A phenylalanine on a helix of the target, the protein with UniProt accession Q0ATU2, marked the site for this antibody Fv. Beside it lay a hydrophobic patch built largely from strand residues and bordered by arginines and lysines.

Target sequence: MLDKKARIRTSREYRNVFEKGKRLSGRFLIIYYVENALDNNRFGFITNKKIGMAVIRNRIKRQLRAIVREYQGQVKNKHDIVLVARAGIGKSSFEGMEKDYIAIMKKAGLFARNANKID

Starting Fv: VH: QVQLVQSGAEVKKPGSSVKVSCKASGYTFTSYYMHWVRQAPGQGLEWIGYINPSTGYTRYNQKFKDKATITADESTNTAYMELSSLRSEDTAVYYCARGDMWYSDFDYWGQGTLVTVSS VL: DIQMTQSPSTLSASVGDRVTITCSASSDISYMHWYQQKPGKAPKLLIYDASYLESGVPARFSGSGSGTEFTLTISSLQPDDFATYYCQQYNSYPLTFGQGTKVEVK

Structure prediction before any mutation:
């Protein structure tokens, strides 16, 4: 479970990341990210109605939170990062989402220097 | 029931301005961005920019930065686009289109407003 | 700016034909949207994120592709499908459209 400090909480915080941040797209995910003025990272999660009903959207958010929690120690600090689920994510596996997340975070340069050596 | 109704056609002289309106109904106006897209006669679609109606934040295609000014009035659920210093090449149909903040898929469009610039 | 290039620019076809339209992006965009536009009318969202049909769109329409190459396919062309089709990327600003593909009667 992500710590309360590690959550993007308000609509204003979400809009700031979208409007001021950089965007990268993967197969199942889009990330938006921007430097923050904190000592820590914050994560947000967006699912859209095109993904499915609320039960499905909540399951996807839970899976994405678990993935983020697994790798959060490898993420460079002082970033607000929003993960946006794409329409095809409902047909992906947990492993597929995980691989997509890793690939996008590497492409964004958001993993710490040694992230590629983790076994 | 989502509807975007634009103001009527305009005939303008070079050097003048025009302000096109787009009145939204059937949804929460501040939950979506309002985009403007133009189509010159016999040509394709060109994105002009958007406004976040809840904050007034705008983003422009650099090509139109000094041509277009996008505003919104939350109290009347109406977005506006003003075109300044009109020239004959500004002759086009101008559309408003509702876009999701994250996905930018334009699921509802206004009917279009023809702006004709001629002497 | 990401350039979206459609092919062909014009396509002549008969009712019942299988029609394929392509859209190429100048850099990796992962996914994109397709719109249909009939003369004198606003564009209509047809397919979002390359392959998902918007509500109310007939099943004869399908989309595929990822990265830089995308296709829109009409499995059996109907009279209502004679129109101009546009692709649109949303990977970066400015948002850009392809130049359009006009599907017309052979």
């Amino acid at each position: 479970m992500l710590d309360k400090k590690a959550r993007i909480r308000t609509s204003r915080e979400y809009r700031n990341v979208f409007e001021k941040g950089k965007r990268l797209s993967g197969r199942f995910l889009i990330i938006y990210y921007v430097e923050n003025a904190l000592d820590n990272n914050r994560f947000g999660f967006i699912t859209n109605k095109k993904i499915g009903m609320a039960v499905i959207r909540n399951r996807i958010k839970r899976q994405l939170r678990a993935i983020v929690r697994e790798y959060q120690g490898q993420v460079k600090n002082k970033h607000d990062i929003v993960l946006v689920a794409r329409a095809g994510i409902g047909k992906s596996s947990f492993e597929g989402m995980e691989k997509d997340y890793i690939a996008i975070m590497k492409k964004a340069g958001l993993f710490a220097r040694n992230a590629n050596k983790i076994d | 029931q989502v509807q975007l109704v634009q103001s009527g056609a305009e005939v303008k002289k070079p050097g003048s301005s025009v302000k096109v309106s787009c009145k939204a109904s059937g949804y929460t106006f501040t939950s979506y961005y309002m985009h403007w897209v133009r189509q010159a006669p016999g040509q394709g679609l060109e994105w002009i920019g958007y406004i976040n109606p809840s904050t007034g934040y705008t983003r422009y295609n650099q090509k139109f930065k000094d041509k277009a000014t996008i505003t919104a009035d939350e109290s009347t659920n109406t977005a506006y686009m003003e075109l300044s210093s009109l020239r004959s090449e500004d002759t086009a149909v101008y559309y408003c289109a509702r876009g999701d903040m994250w996905y930018s898929d334009f699921d509802y469009w206004g009917q279009g407003t023809l702006v004709t610039v001629s002497s | 700016d990401i350039q979206m290039t459609q092919s062909p620019s014009t396509l002549s076809a008969s009712v019942g034909d299988r029609v394929t339209i392509t859209c190429s992006a100048s850099s990796d965009i992962s996914y994109m949207h397709w719109y249909q536009q009939k003369p004198g009318k606003a564009p209509k969202l047809l397919i979002y994120d390359a392959s998902y049909l918007e509500s109310g769109v007939p099943a004869r329409f399908s989309g595929s592709g990822s990265g830089t190459e995308f296709t829109l396919t009409i499995s059996s062309l109907q009279p209502d499908d004679f129109a101009t089709y546009y692709c649109q990327q949303y990977n970066s600003y400015p948002l850009t459209f392809g130049q359009g593909t006009k599907v017309e009667v052979k």

All structures and outcomes described here were computed, and none was measured. Numbering runs sequentially along each chain, not by an antibody scheme. Binder residues are marked VH or VL, and unmarked residues belong to the target.

In the starting model, VH Trp102 covered the patch and the helix phenylalanine, Phe18. VH Tyr33 and VH Asn52 hydrogen-bonded to Glu19, while VL Asp49 paired with Arg86. Each trial was built on and compared with the best design so far, called the reference.

Trial 1 made the swap VL D28S, which scored far below the reference. The CDR-L1 aspartate had only grazed Lys107, yet with serine the Fv could not be placed reliably. Losing a negative charge near a basic target may have mattered, but so faint a contact did not explain the size of the drop.

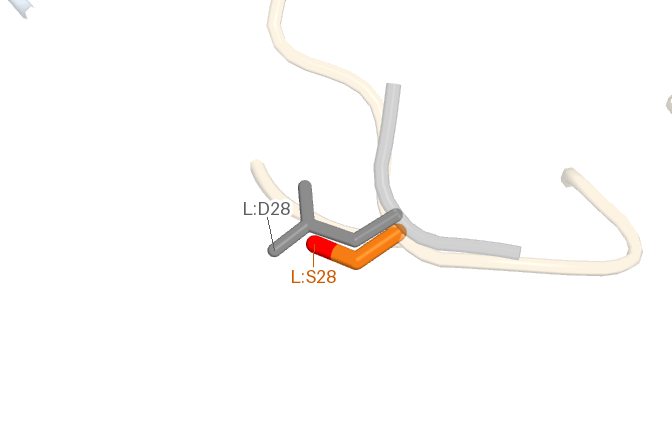
VL D28S, with the old binder laid onto the new pose, the old side chain gray and the new one orange; target residues, blue in close-ups, were too distant to be drawn. The close-ups each come from a single predicted structure, whose polar contacts are dashed; only those that persist from model to model count as bonds in the text.

Trial 2 combined VH S31D, VH Y108V and VL S30G, and the calculation strongly disfavored the set. VL Ser30 had rested against Ser25 and hydrogen-bonded to its backbone, whereas neither VH residue had a lasting contact. The variant gave no dependable binding geometry, and the loss could not be assigned to one swap.

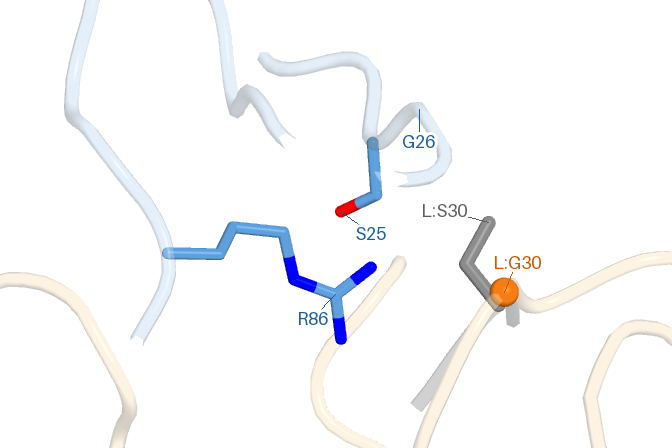
VL S30G with target Ser25, Gly26 and Arg86.

In trial 3, VH W102F was predicted to destabilize the complex severely. This CDR-H3 tryptophan had nestled among Tyr14, Phe18, Tyr32, Ile46, Val82 and Val84, with its backbone hydrogen-bonded to Tyr32. Phenylalanine left the binding mode uncertain, probably because its smaller ring could not fill the space that the indole had occupied.

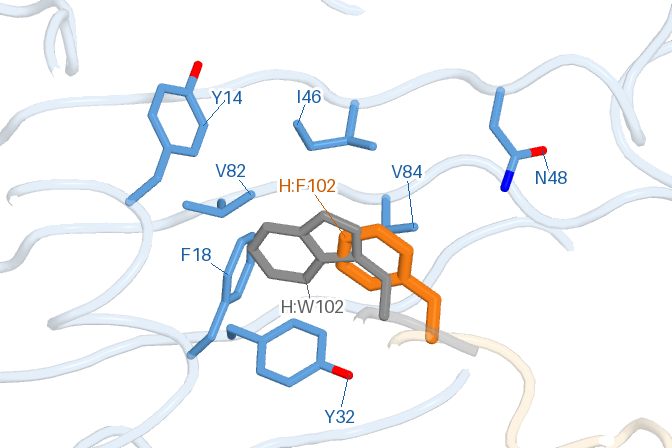
VH W102F among target Tyr14, Phe18, Tyr32, Ile46, Asn48, Val82 and Val84.

Trial 4 paired VH M101E with VH F106M in CDR-H3, and the predicted effect was strongly negative. VH Met101 had leaned on Phe18, while VH Phe106 had no consistent target contact. No trustworthy model of the new interface emerged. Either lost packing against the target or lost support within the loop could have been responsible, and the starting design remained the reference.

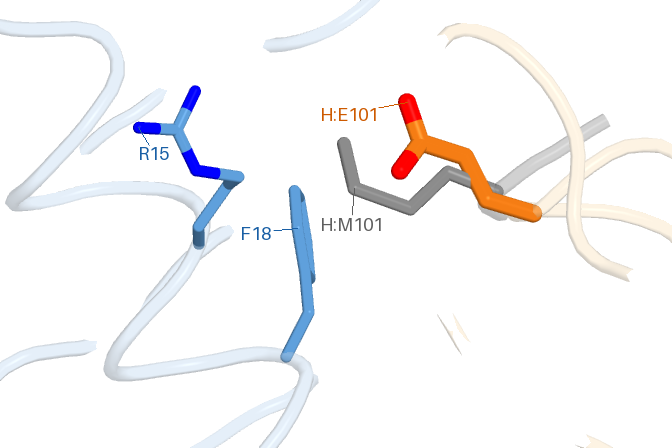
VH M101E with target Arg15 and Phe18.

Trial 5 brought together VH Y32N, VH M101E and VH D105Y, and scored far above the reference. VH Glu101 kept the contact with Phe18 and added a salt bridge to Arg15. In CDR-H1, VH Asn32 only brushed Arg15, but the backbones of VH Thr30 and VH Ser31 now hydrogen-bonded to that arginine, and VH Tyr33 lay against it. VH Tyr105 ran alongside Lys50 in place of the former salt bridge. Lost were the hydrogen bonds from VH Tyr57 to the Glu19 backbone and from VL Tyr31 to the Arg27 backbone, along with the contact of VL Tyr90 with Ile30.

Enclosing Arg15 was a plausible source of the gain, though no swap was isolated. Since VH M101E had also been part of trial 4, the outcome evidently depended on its companions. All three swaps entered the new reference.

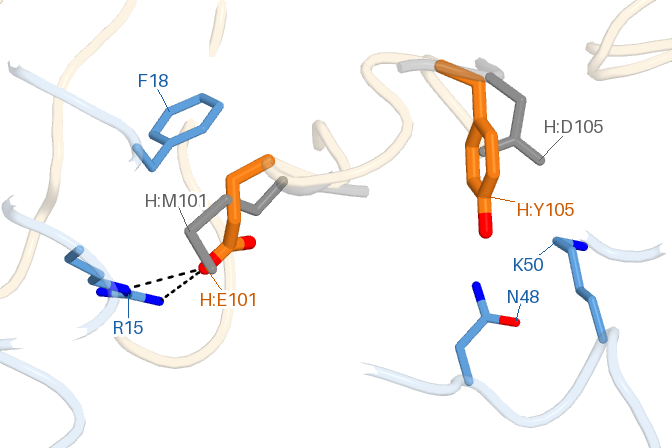
VH M101E and VH D105Y with target Arg15, Phe18, Asn48 and Lys50.

Trial 6, VH Y57H, scored level with the reference. The CDR-H2 tyrosine had spanned Glu19 and Lys20, while the smaller histidine reached only Glu19, and VL Tyr31 gained a hydrogen bond to Arg86. The Lys20 contact seemed dispensable or easily offset. The swap was not kept.

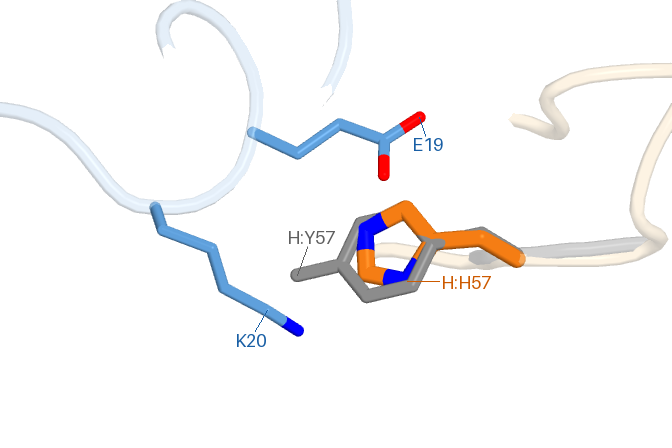
VH Y57H beside target Glu19 and Lys20.

In trial 7, VH S104G and VL S30D together were predicted to stabilize the complex. VL Ser30 had by then only skimmed Ser25, whereas the aspartate sat against it, hydrogen-bonded to it, and reached Arg86 through a backbone hydrogen bond. VH Gly104 gave up the serine's faint contact with Arg23, and neighboring VH Tyr103 gained packing against Ile46. The new polar contacts could have helped, as could a glycine that let CDR-H3 settle. Both swaps were carried forward.

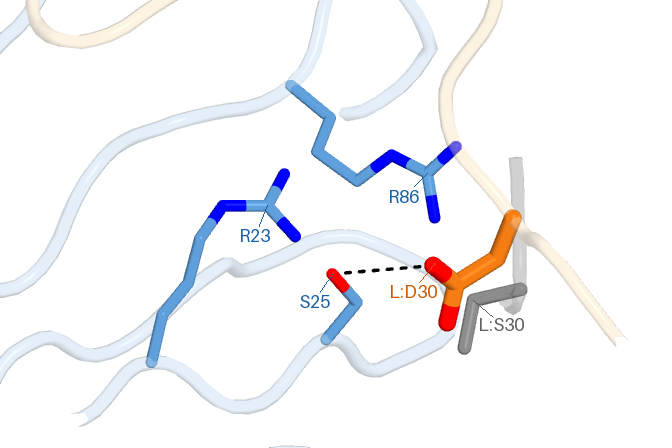
VL S30D with target Arg23, Ser25 and Arg86.

Trial 8 introduced VL D30G, VL Y90F and VL N91D, with a roughly neutral predicted effect. Glycine lost the Ser25 contacts but retained the backbone bond to Arg86. In CDR-L3, VL Phe90 kept its backbone bond to Arg23 and added packing, while VL Asp91 turned a marginal contact with Arg23 into a salt bridge. Gains and losses may have cancelled, or each may have been small. The reference stood.

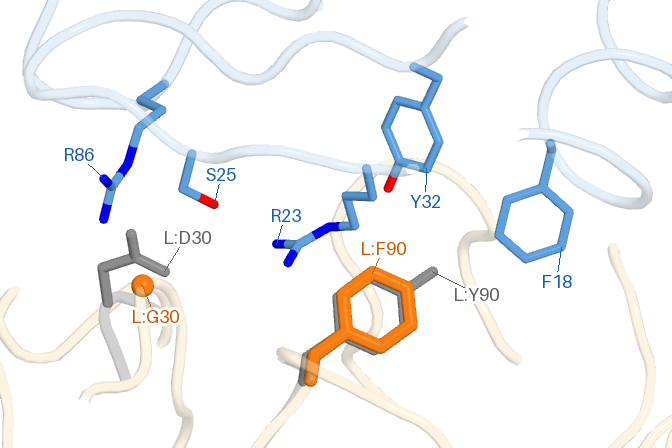
VL Y90F and VL D30G with target Phe18, Arg23, Ser25, Tyr32 and Arg86.

Trial 9, VH S31D plus VL N91D, was neither favored nor disfavored. VH Asp31 held Arg15 through its backbone, just as serine had. VL Asp91 made a backbone hydrogen bond to Arg23 this time, with no salt bridge, and VL Asp30 lost its hydrogen bond to Ser25. Extra acids near arginines brought no net benefit, and neither was kept.

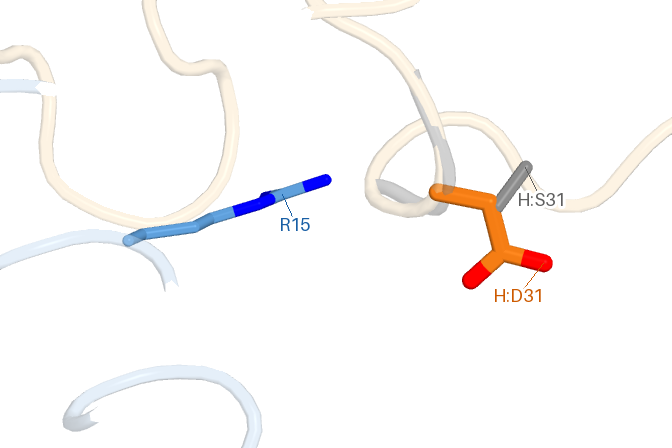
VH S31D beside target Arg15.

Trial 10 tested VL Y90F alone, and predicted stability was essentially unchanged. The backbone bond to Arg23 persisted, and the ring now lay against that arginine. The tyrosine hydroxyl appeared unnecessary in this background, but the swap was not adopted.

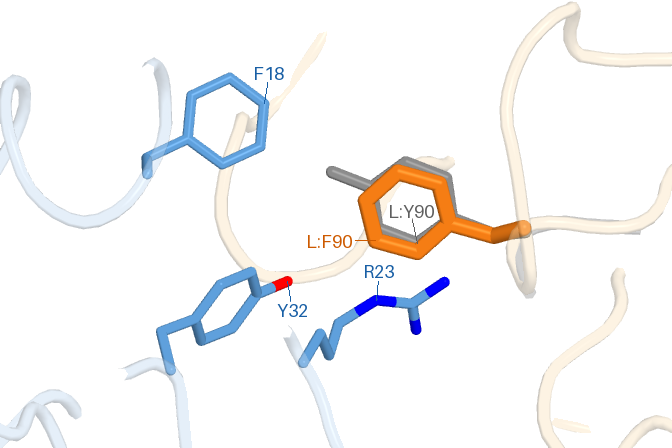
VL Y90F with target Phe18, Arg23 and Tyr32.

In trial 11, VH S31D by itself scored about the same as the reference and was left out. Both serine and aspartate bonded to Arg15 through the main chain, which probably explained why the side chain mattered so little. It also suggested that this swap alone had not caused the loss in trial 2, although the background differed.

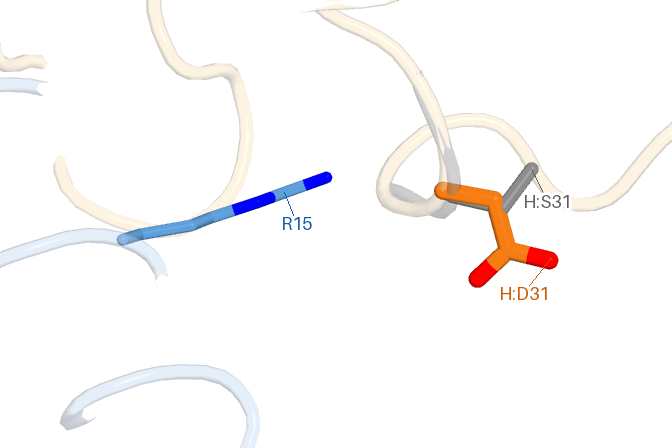
VH S31D and target Arg15.

Trial 12 joined VH S54E to VL Y90F, and the calculation showed no clear preference. In CDR-H2, VH Ser54 had hardly reached Arg15, whereas glutamate formed a salt bridge with it and a hydrogen bond to Ser11. VL Phe90 again rested on Arg23, and VH Thr55 and VH Tyr57 picked up Arg12 and Lys20, respectively. Arg15 already had an acidic partner, so another may have added little. Neither swap was retained.

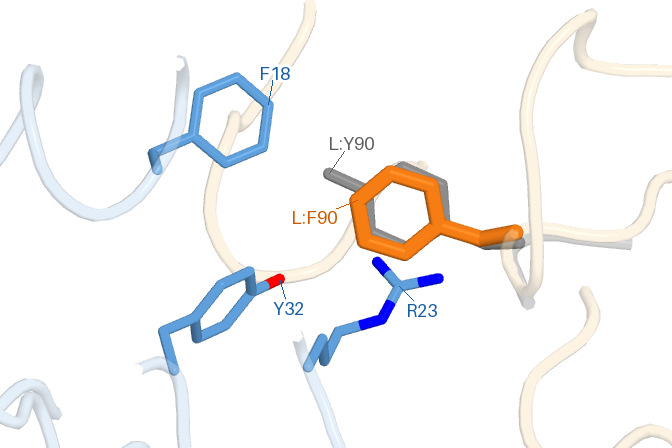
VL Y90F near target Phe18, Arg23 and Tyr32.

Trial 13 combined VH G99T, VL D30G and VL Y93W, and the predicted effect was slightly positive. In CDR-L3, tryptophan packed against Phe18, which the tyrosine had only grazed. VH position 99 had no persistent target contact before or after. VL Gly30 again gave up Ser25 while keeping its backbone bond to Arg86. Elsewhere, VL Asp49 gained a hydrogen bond to the Ala87 backbone, VH Tyr57 met Lys20, and VL Tyr31 came away from Arg86. Better coverage of Phe18 was a reasonable but untested explanation. The three swaps became part of the reference.

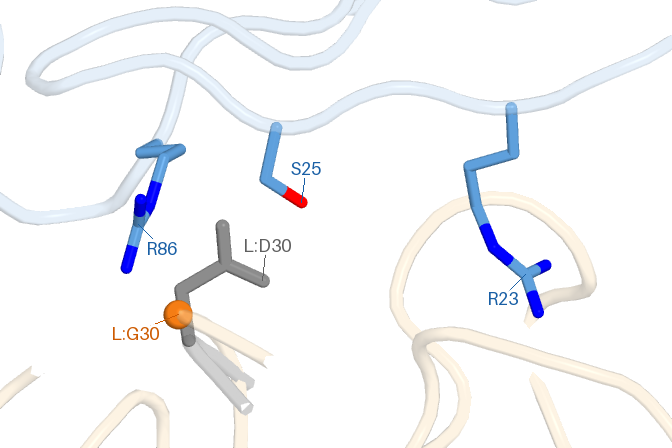
VL D30G with target Arg23, Ser25 and Arg86.

Trial 14 paired VH Y33E with VH Y103L and scored far below the reference. VH Tyr33 had touched Arg15, Phe18 and Glu19 and hydrogen-bonded to Glu19. Glutamate kept only the Phe18 packing and put a negative charge next to Glu19, and the CDR-H1 backbone bonds to Arg15 disappeared. VH Leu103 still met Asn48 and Val84, but lacked the tyrosine's contacts with Ile46 and Thr47 and its hydrogen bond to the Ala85 backbone. Repulsion and reduced packing could each have contributed, and new contacts such as VH Asp100 with Asn48 did not compensate. Both swaps were dropped.

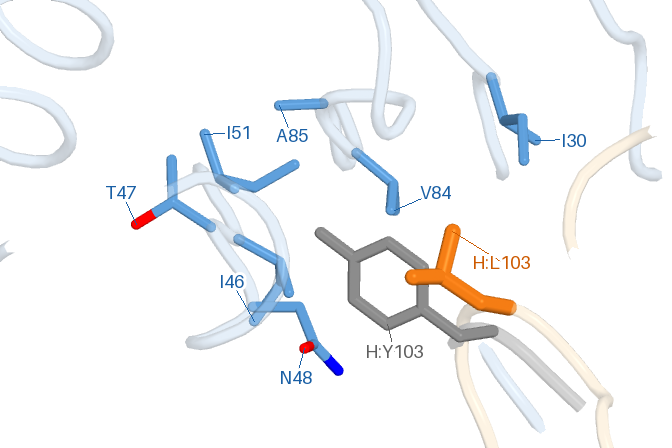
VH Y103L among target Ile30, Ile46, Thr47, Asn48, Ile51, Val84 and Ala85.

The best design overall came from trial 13 and scored far above the start, with a confidently modelled interface. It carried VH Y32N, G99T, M101E, S104G and D105Y, together with VL S30G (by way of aspartate) and Y93W.

Final Fv: VH: QVQLVQSGAEVKKPGSSVKVSCKASGYTFTSNYMHWVRQAPGQGLEWIGYINPSTGYTRYNQKFKDKATITADESTNTAYMELSSLRSEDTAVYYCARTDEWYGYFDYWGQGTLVTVSS VL: DIQMTQSPSTLSASVGDRVTITCSASSDIGYMHWYQQKPGKAPKLLIYDASYLESGVPARFSGSGSGTEFTLTISSLQPDDFATYYCQQYNSWPLTFGQGTKVEVK

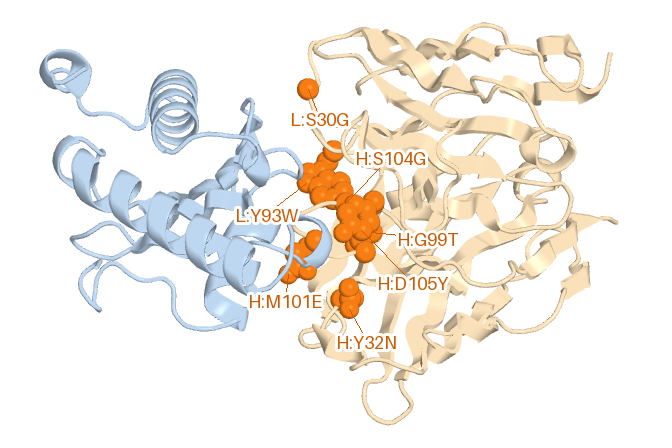
The final complex, with the target pale blue, the binder pale orange, and side chains that differ from the start as orange spheres.

The predictions favored a binder with large aromatics at its center. The clearest case was VH Trp102 on the hydrophobic patch. Evidence from combined swaps also supported VH Tyr103 beside it, VH Tyr33 across Phe18 and Glu19, and, more weakly, VL Trp93 against Phe18. Around this core, the best model met Arg15 with VH Glu101 and the CDR-H1 backbone, Arg86 with VL Asp49, and Lys50 with VH Tyr105 and VL Glu54. VH position 31 and VL positions 90 and 91 bonded mainly through their backbones and tolerated the swaps tried in the improved designs, where further acids near Arg15 or Arg23 gave no net gain. The calculations argued against shrinking the central aromatics, placing an acid next to Glu19, and, for reasons the contacts left unclear, replacing VL Asp28 with serine.